Engineer: The target is an RWP-RK domain-containing protein from Tribonema minus: MTRAKLEVLFDRPVEQAARALGVSSTIIKRLCRRHGIPKWPYRQLLRIGELRVDAFLTSRPCSPTASRPF
The starting binder is an antibody Fv: VH: EVQLVESGGGLVQPGRSLKLSCLASGSTFSELFMKWIRQAPGKGLEWVASIDKDGDSTYYADTVKGRFTISRDNARNTLYLQMTSLRSEDTALYYCAAKPTRSSREPREFWGPGTVVTVSS VL: EIVLTQSPTTMAASPGEKVTLNCLASSSVYKMTWYQQKSGASPKLWIYGTSNLASGVPNRFSGSGSGTSYSLAISSMEAEDVATYYCLHVGINGAMTFGAGTKLELK

Co-folded model of the target and the binder:
Amino acid sequence: MTRAKLEVLFDRPVEQAARALGVSSTIIKRLCRRHGIPKWPYRQLLRIGELRVDAFLTSRPCSPTASRPF
Amino acid sequence: EVQLVESGGGLVQPGRSLKLSCLASGSTFSELFMKWIRQAPGKGLEWVASIDKDGDSTYYADTVKGRFTISRDNARNTLYLQMTSLRSEDTALYYCAAKPTRSSREPREFWGPGTVVTVSS
Amino acid sequence: EIVLTQSPTTMAASPGEKVTLNCLASSSVYKMTWYQQKSGASPKLWIYGTSNLASGVPNRFSGSGSGTSYSLAISSMEAEDVATYYCLHVGINGAMTFGAGTKLELK
């Protein structure tokens, strides 16, 4: 598991990233520590305005009113 | 569109204080992530400080921590930089910059023309 | 702390030439931002999220890279592309680092 593979998932909550990787949130937190990521950065990236600029990578819509995948 | 105008620059002696302002017009100031960026004469860009839209989180370059304070007044559409213990290496053109924190549209950044700070004996 | 090293420091290119500007990070970063600054003007957002062109940026520009190595490329140099280009890293901790810039001149 490379840091780059984690980084492409930073645009979503940790639970959603865990489902995308087929692992638990505990495993993702362990992988983050190995790669120098002290905390899953989704909320921080929202606060500093970094998630809105990546529309190409985050343009896959979730169904807004149907069933959620989680 | 957002327009940004910095003010408050000037000539000051080392060790003195100066407060910069950046007035925003034309848009929803309270949705902007804002930052100060400086550029010494003939040099590159240097990030100074940033603040989230509601003022809850602030960020500082190591070179200014403990000396500079970023703040905002969303009622007055104004960003501030309080500078204390000024040094000659703080001499620069200070830019105000902003971007929306929540938008599905193409990202835009807004930059002011800057205000000059000169720290000299 | 991330250090960004831009190379070359200065580059000259003739009209129509391909230009590549490099930005090397001291450790892995997840994406890179680029700014264009013309003499006497404020910087402009040019490339965001490593490879996305900001509004109004001509399609001859592209961005690429991953890990520690990132590039801004111009497929065919034009006179209006004369500027200094800065890479920027925005850390997940909110800290930001600019490279020292590459000055692009017309030959």
Where do they meet?

Analyst: On a patch of target helices and loops. Heavy and light chain residues carry H: and L:, target residues have no prefix, and numbering runs sequentially along each chain. H:F33 and H:Y59 lie against I48, H:D52 meets R47, and H:K99 forms a salt bridge with E50. L:Y30 covers E7, F10 and L45, while L:I92 touches F10, I37 and P41. Every structure and every gain, loss or tie here is computed, not measured.

Engineer: What does Y to S at position L:30 do?

Analyst: Predicted binding is reduced. The tyrosine in CDR-L1 rests on E7, F10 and L45, and serine is probably too small to cover that surface. The mutant has no reliable pose, so the starting design remains the incumbent.

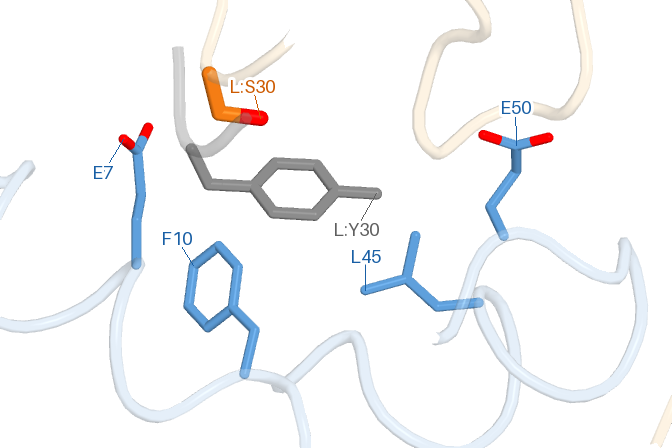
Y to S at L:30 near target E7, F10, L45 and E50, with the old side chain gray, the new one orange and the target blue. Dashes in these pictures mark polar contacts in a single prediction; the text goes by what most predictions agree on, which may be fewer bonds.

Engineer: And I to F at position L:92?

Analyst: That is predicted to improve binding. This CDR-L3 residue keeps F10, I37 and P41 and adds L45, suggesting that the larger ring fills the hydrophobic patch better. A backbone hydrogen bond to Q44 shifts from L:N93 to L:F92. The mutant becomes the incumbent.

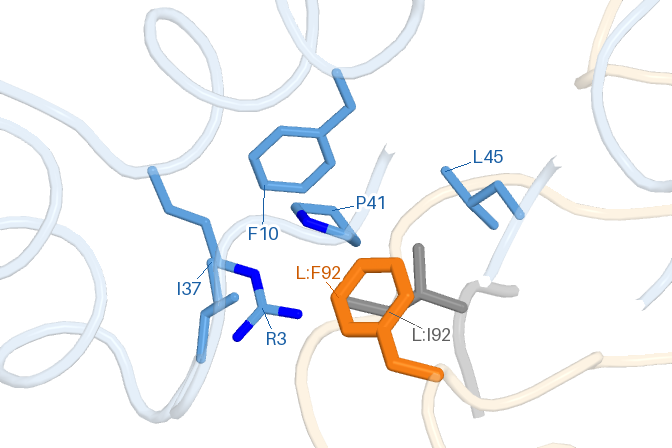
I to F at L:92, with target F10, I37, P41 and L45.

Engineer: What about F to V at position H:33, R to L at H:102 and S to I at H:103?

Analyst: The predicted effect is positive, and all three carry forward. In CDR-H3, the arginine and serine only graze V53. Leucine instead nestles against L46, L51, V53 and F56, while isoleucine lies along E50, L51 and R52 and makes backbone hydrogen bonds with L51 and V53. In CDR-H1, valine keeps I48 but gives up R47. The added hydrophobic burial is a plausible cause, though the changes share the credit.

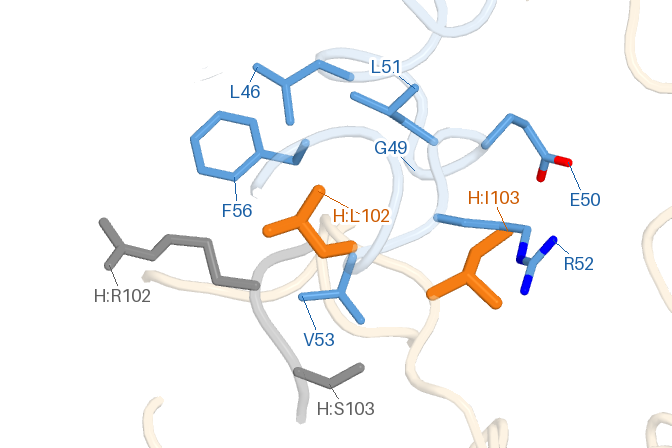
R to L at H:102 and S to I at H:103, the old binder overlaid on the new pose, with target L46, L51, V53 and F56.

Engineer: How does P to S at position H:100 fare?

Analyst: It is predicted to destabilize the complex severely. The proline merely brushes G49 and serine makes no lasting contact, yet H:L102 loses L46, L51 and V53. Proline's rigid backbone may hold CDR-H3 in shape.

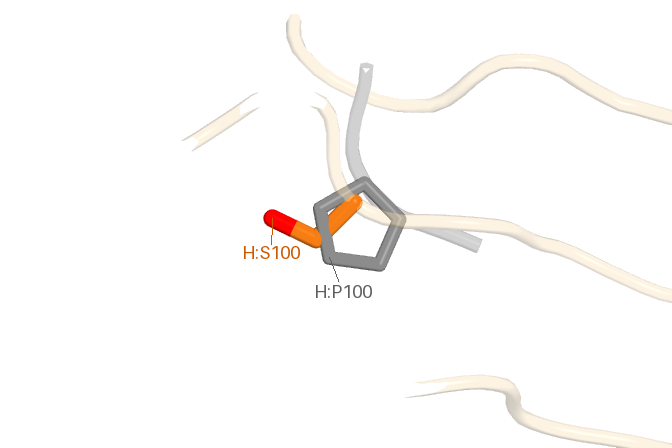
P to S at H:100, with no target residue close enough to draw.

Engineer: Suppose we combine L to Y at position H:102 with F to G at L:92.

Analyst: Predicted binding is greatly reduced, and no dependable pose emerges. Glycine removes the ring that sits on F10, P41 and L45, and tyrosine may be too bulky for leucine's place among L46, L51, V53 and F56. Either could be responsible.

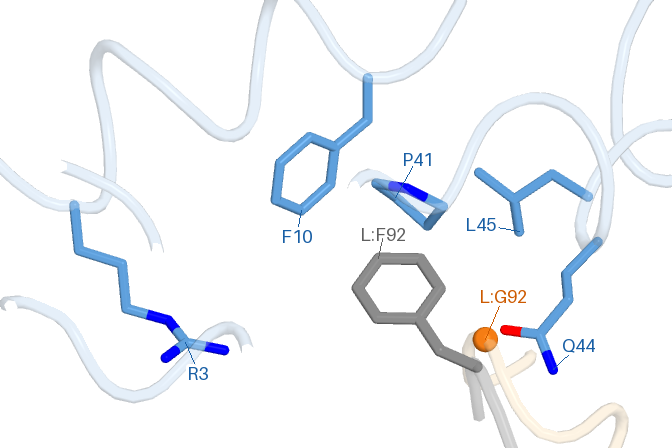
F to G at L:92, with target F10, P41, Q44 and L45.

Engineer: What happens with D to E at position H:52?

Analyst: This is predicted to impair binding badly. The CDR-H2 aspartate lies against R47, and glutamate keeps the charge, so its extra length may be the problem. Without a trustworthy pose, that remains a guess.

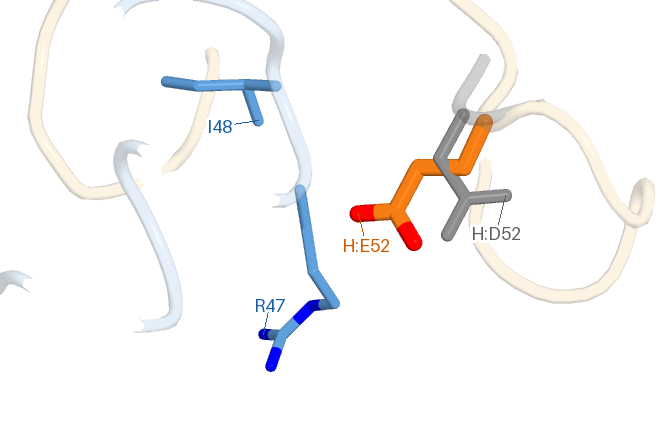
D to E at H:52, with target R47 and I48.

Engineer: Take Y to Q at position H:59, R to Q at H:105 and V to P at L:90.

Analyst: The predicted effect is strongly negative. In the incumbent, H:Y59 hydrogen-bonds to Q44 and leans on I48, L:V90 touches E50, and H:R105 skims V53 and D54. Losing the ring or constraining CDR-L3 with proline could matter, but the mutant's placement is too uncertain to tell.

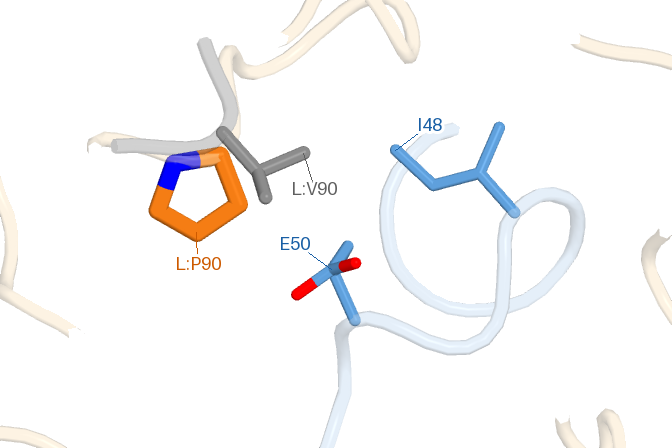
V to P at L:90, with target I48 and E50.

Engineer: And D to N at position H:52 with Y to S at L:48?

Analyst: The pair is predicted to stabilize the complex, making this the new incumbent. Neutral asparagine touches R47 more lightly than aspartate does, and framework position L:48 has no steady target contact with either side chain. H:I103 gains G49, but the contacts don't really explain the improvement or show which change matters.

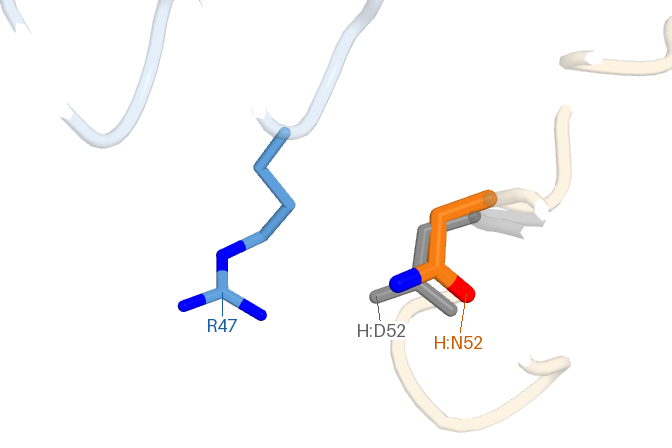
D to N at H:52, with target R47.

Engineer: What of K to T at position H:99 plus Y to F at L:30?

Analyst: Predicted binding is sharply reduced, with no credible pose. The lysine hydrogen-bonds to the G49 backbone and pairs with E50, and threonine lacks both its reach and its charge. Phenylalanine keeps the ring that meets E7, F10 and L45 but drops the hydroxyl. The effects can't be separated.

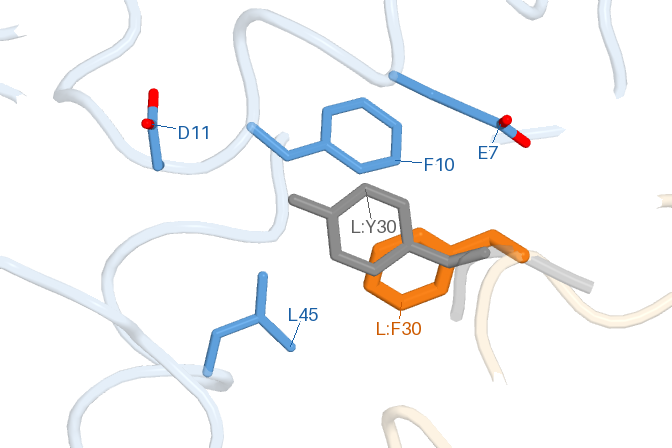
Y to F at L:30, with target E7, F10, D11 and L45.

Engineer: How about S to E at position L:28, Y to N at L:30 and G to F at L:91?

Analyst: Together they are predicted to impair binding greatly. Asparagine retains E7 but loses F10 and L45, consistent with a need for a ring there. Glutamate gives up serine's faint contact with R3 and E7, and L:91 only grazes I48 either way. A new salt bridge between L:K31 and E50 evidently doesn't compensate.

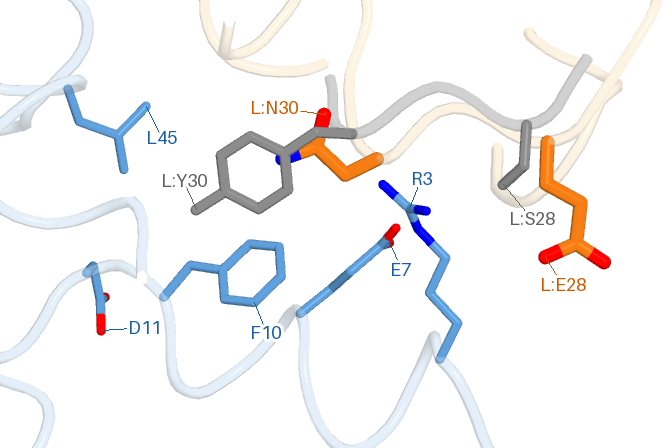
Y to N at L:30 and S to E at L:28, with target R3, E7, F10 and L45.

Engineer: Consider T to E at position H:101, Y to F at L:30 and F to S at L:92.

Analyst: The predicted effect is heavily negative. L:F30 preserves the tyrosine's packing, but L:S92 abandons F10, P41 and L45. Glutamate loosens threonine's contact with L46 and brings a like charge near E50, which trades its salt bridge with H:K99 for one with L:K31. Lost hydrophobic packing probably contributes.

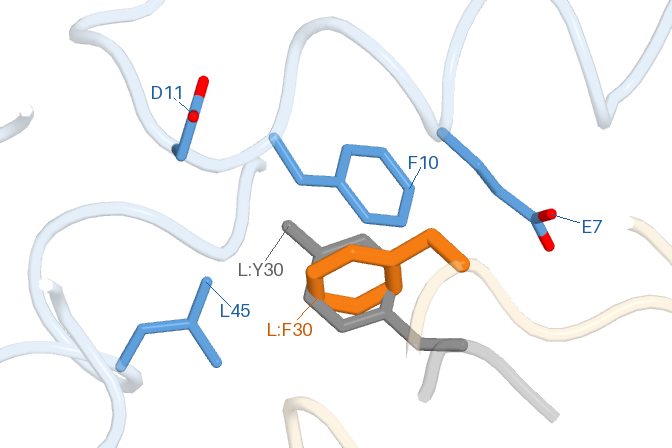
Y to F at L:30, with target E7, F10, D11 and L45.

Engineer: What if we revert I to S at position H:103 and F to I at L:92?

Analyst: Predicted binding is reduced. Both positions keep their backbone hydrogen bonds, but serine loses isoleucine's packing from G49 to R52, and L:I92 no longer reaches L45. Side-chain packing seems to add something beyond those bonds.

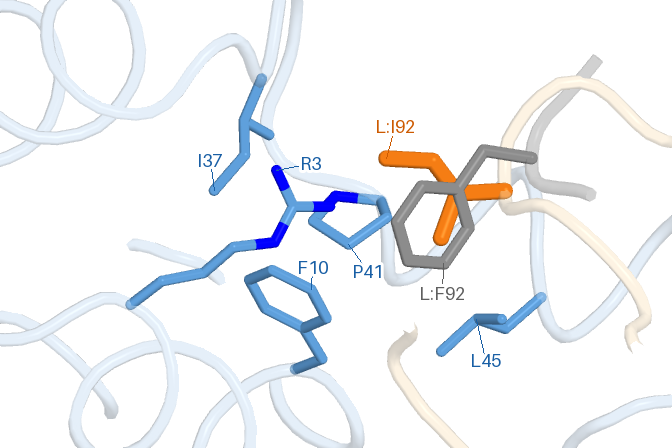
F to I at L:92, with target F10, I37, P41 and L45.

Engineer: And L to R at position H:102, I to G at H:103 and Y to F at L:30?

Analyst: That mutant is predicted to destabilize the complex markedly. L:F30 again holds E7, F10 and L45, but arginine just brushes V53 and A55, and glycine just V53. Their grip on the stretch from L46 to F56 is gone, and new polar contacts with R47 and V53 don't appear to replace it.

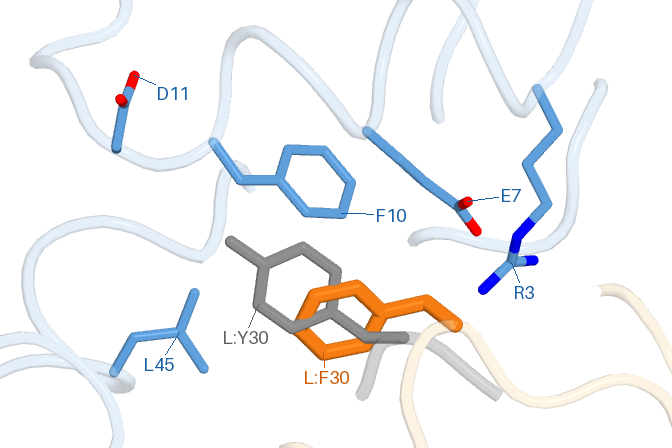
Y to F at L:30, with target E7, F10 and L45.

Engineer: What comes of N to D at position H:52 with L to R at H:102?

Analyst: Predicted binding is much reduced. Aspartate gains a salt bridge with R47, while arginine keeps L46 and V53 but loses L51 and F56. A charged side chain probably suits that hydrophobic surface poorly, though the aspartate may also contribute.

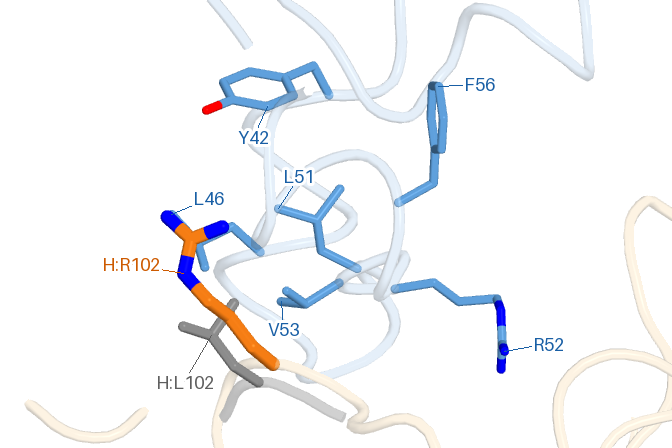
L to R at H:102, with target L46, L51, V53 and F56.

Engineer: What does T to L at position H:101 do?

Analyst: Predicted binding is essentially unchanged, so the incumbent stays. Both side chains rest on L46. H:D56 and H:S57 gain polar contacts with R47, while H:K99 loses its E50 salt bridge, H:L102 loses L46 and H:I103 loses G49. These shifts may cancel out.

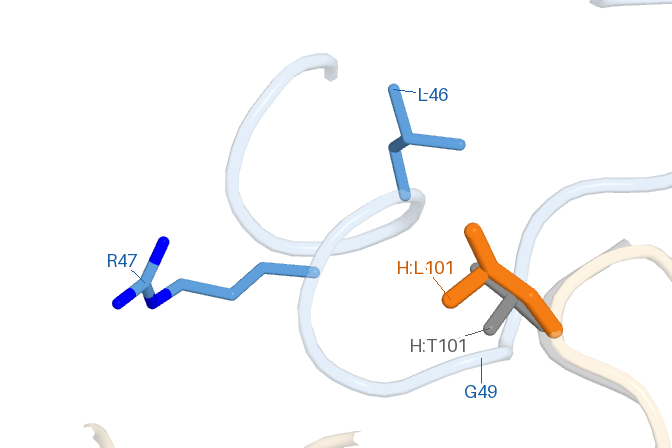
T to L at H:101, with target L46, R47 and G49.

Engineer: And L to R at position H:102 with I to S at H:103?

Analyst: The predicted effect is strongly negative. Arginine again misses L51 and F56, and serine retains only backbone bonding to L51. These reversions leave H:V33 in place, supporting the inference that the hydrophobic CDR-H3 pair matters in its own right.

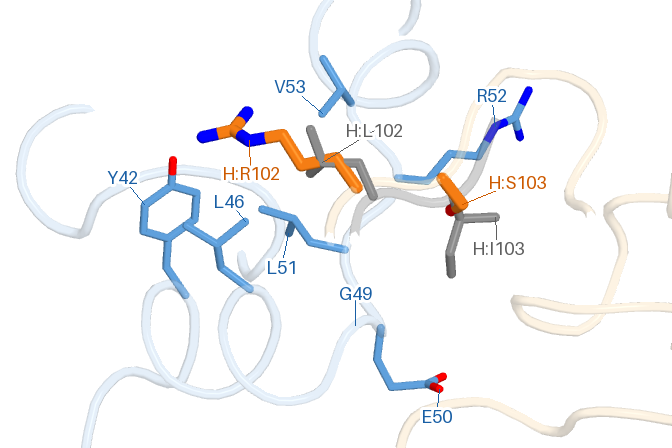
L to R at H:102 and I to S at H:103, with target L46, E50, L51, R52 and V53.

Engineer: Which design comes out best?

Analyst: The incumbent, carrying H:V33, H:N52, H:L102, H:I103, L:S48 and L:F92. It has a confidently modelled interface and is predicted to bind far better than the start: VH: EVQLVESGGGLVQPGRSLKLSCLASGSTFSELVMKWIRQAPGKGLEWVASINKDGDSTYYADTVKGRFTISRDNARNTLYLQMTSLRSEDTALYYCAAKPTLISREPREFWGPGTVVTVSS VL: EIVLTQSPTTMAASPGEKVTLNCLASSSVYKMTWYQQKSGASPKLWISGTSNLASGVPNRFSGSGSGTSYSLAISSMEAEDVATYYCLHVGFNGAMTFGAGTKLELK

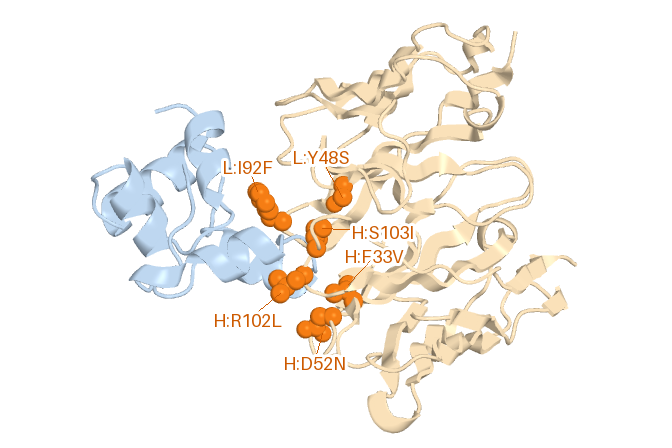
The final complex, target pale blue and binder pale orange, with side chains that differ from the start as orange spheres.

Engineer: So what does this target want?

Analyst: The predictions favor covering two hydrophobic patches. Around F10, P41 and L45, they favor aromatic rings: tyrosine at L:30 and phenylalanine at L:92. Around L46, L51, V53 and F56, they favor leucine at H:102, with isoleucine at H:103 lying along G49 to R52 and pairing backbone to backbone. Proline at H:100 appears to support that loop, and H:101 accepts threonine or leucine. H:K99 at G49 and E50 and H:Y59 at I48 look worth keeping, although neither is changed alone.

They disfavor small or polar replacements on either patch, arginine at H:102 and glutamate at H:52. Extra salt bridges don't rescue predicted binding in mutants that give up hydrophobic packing.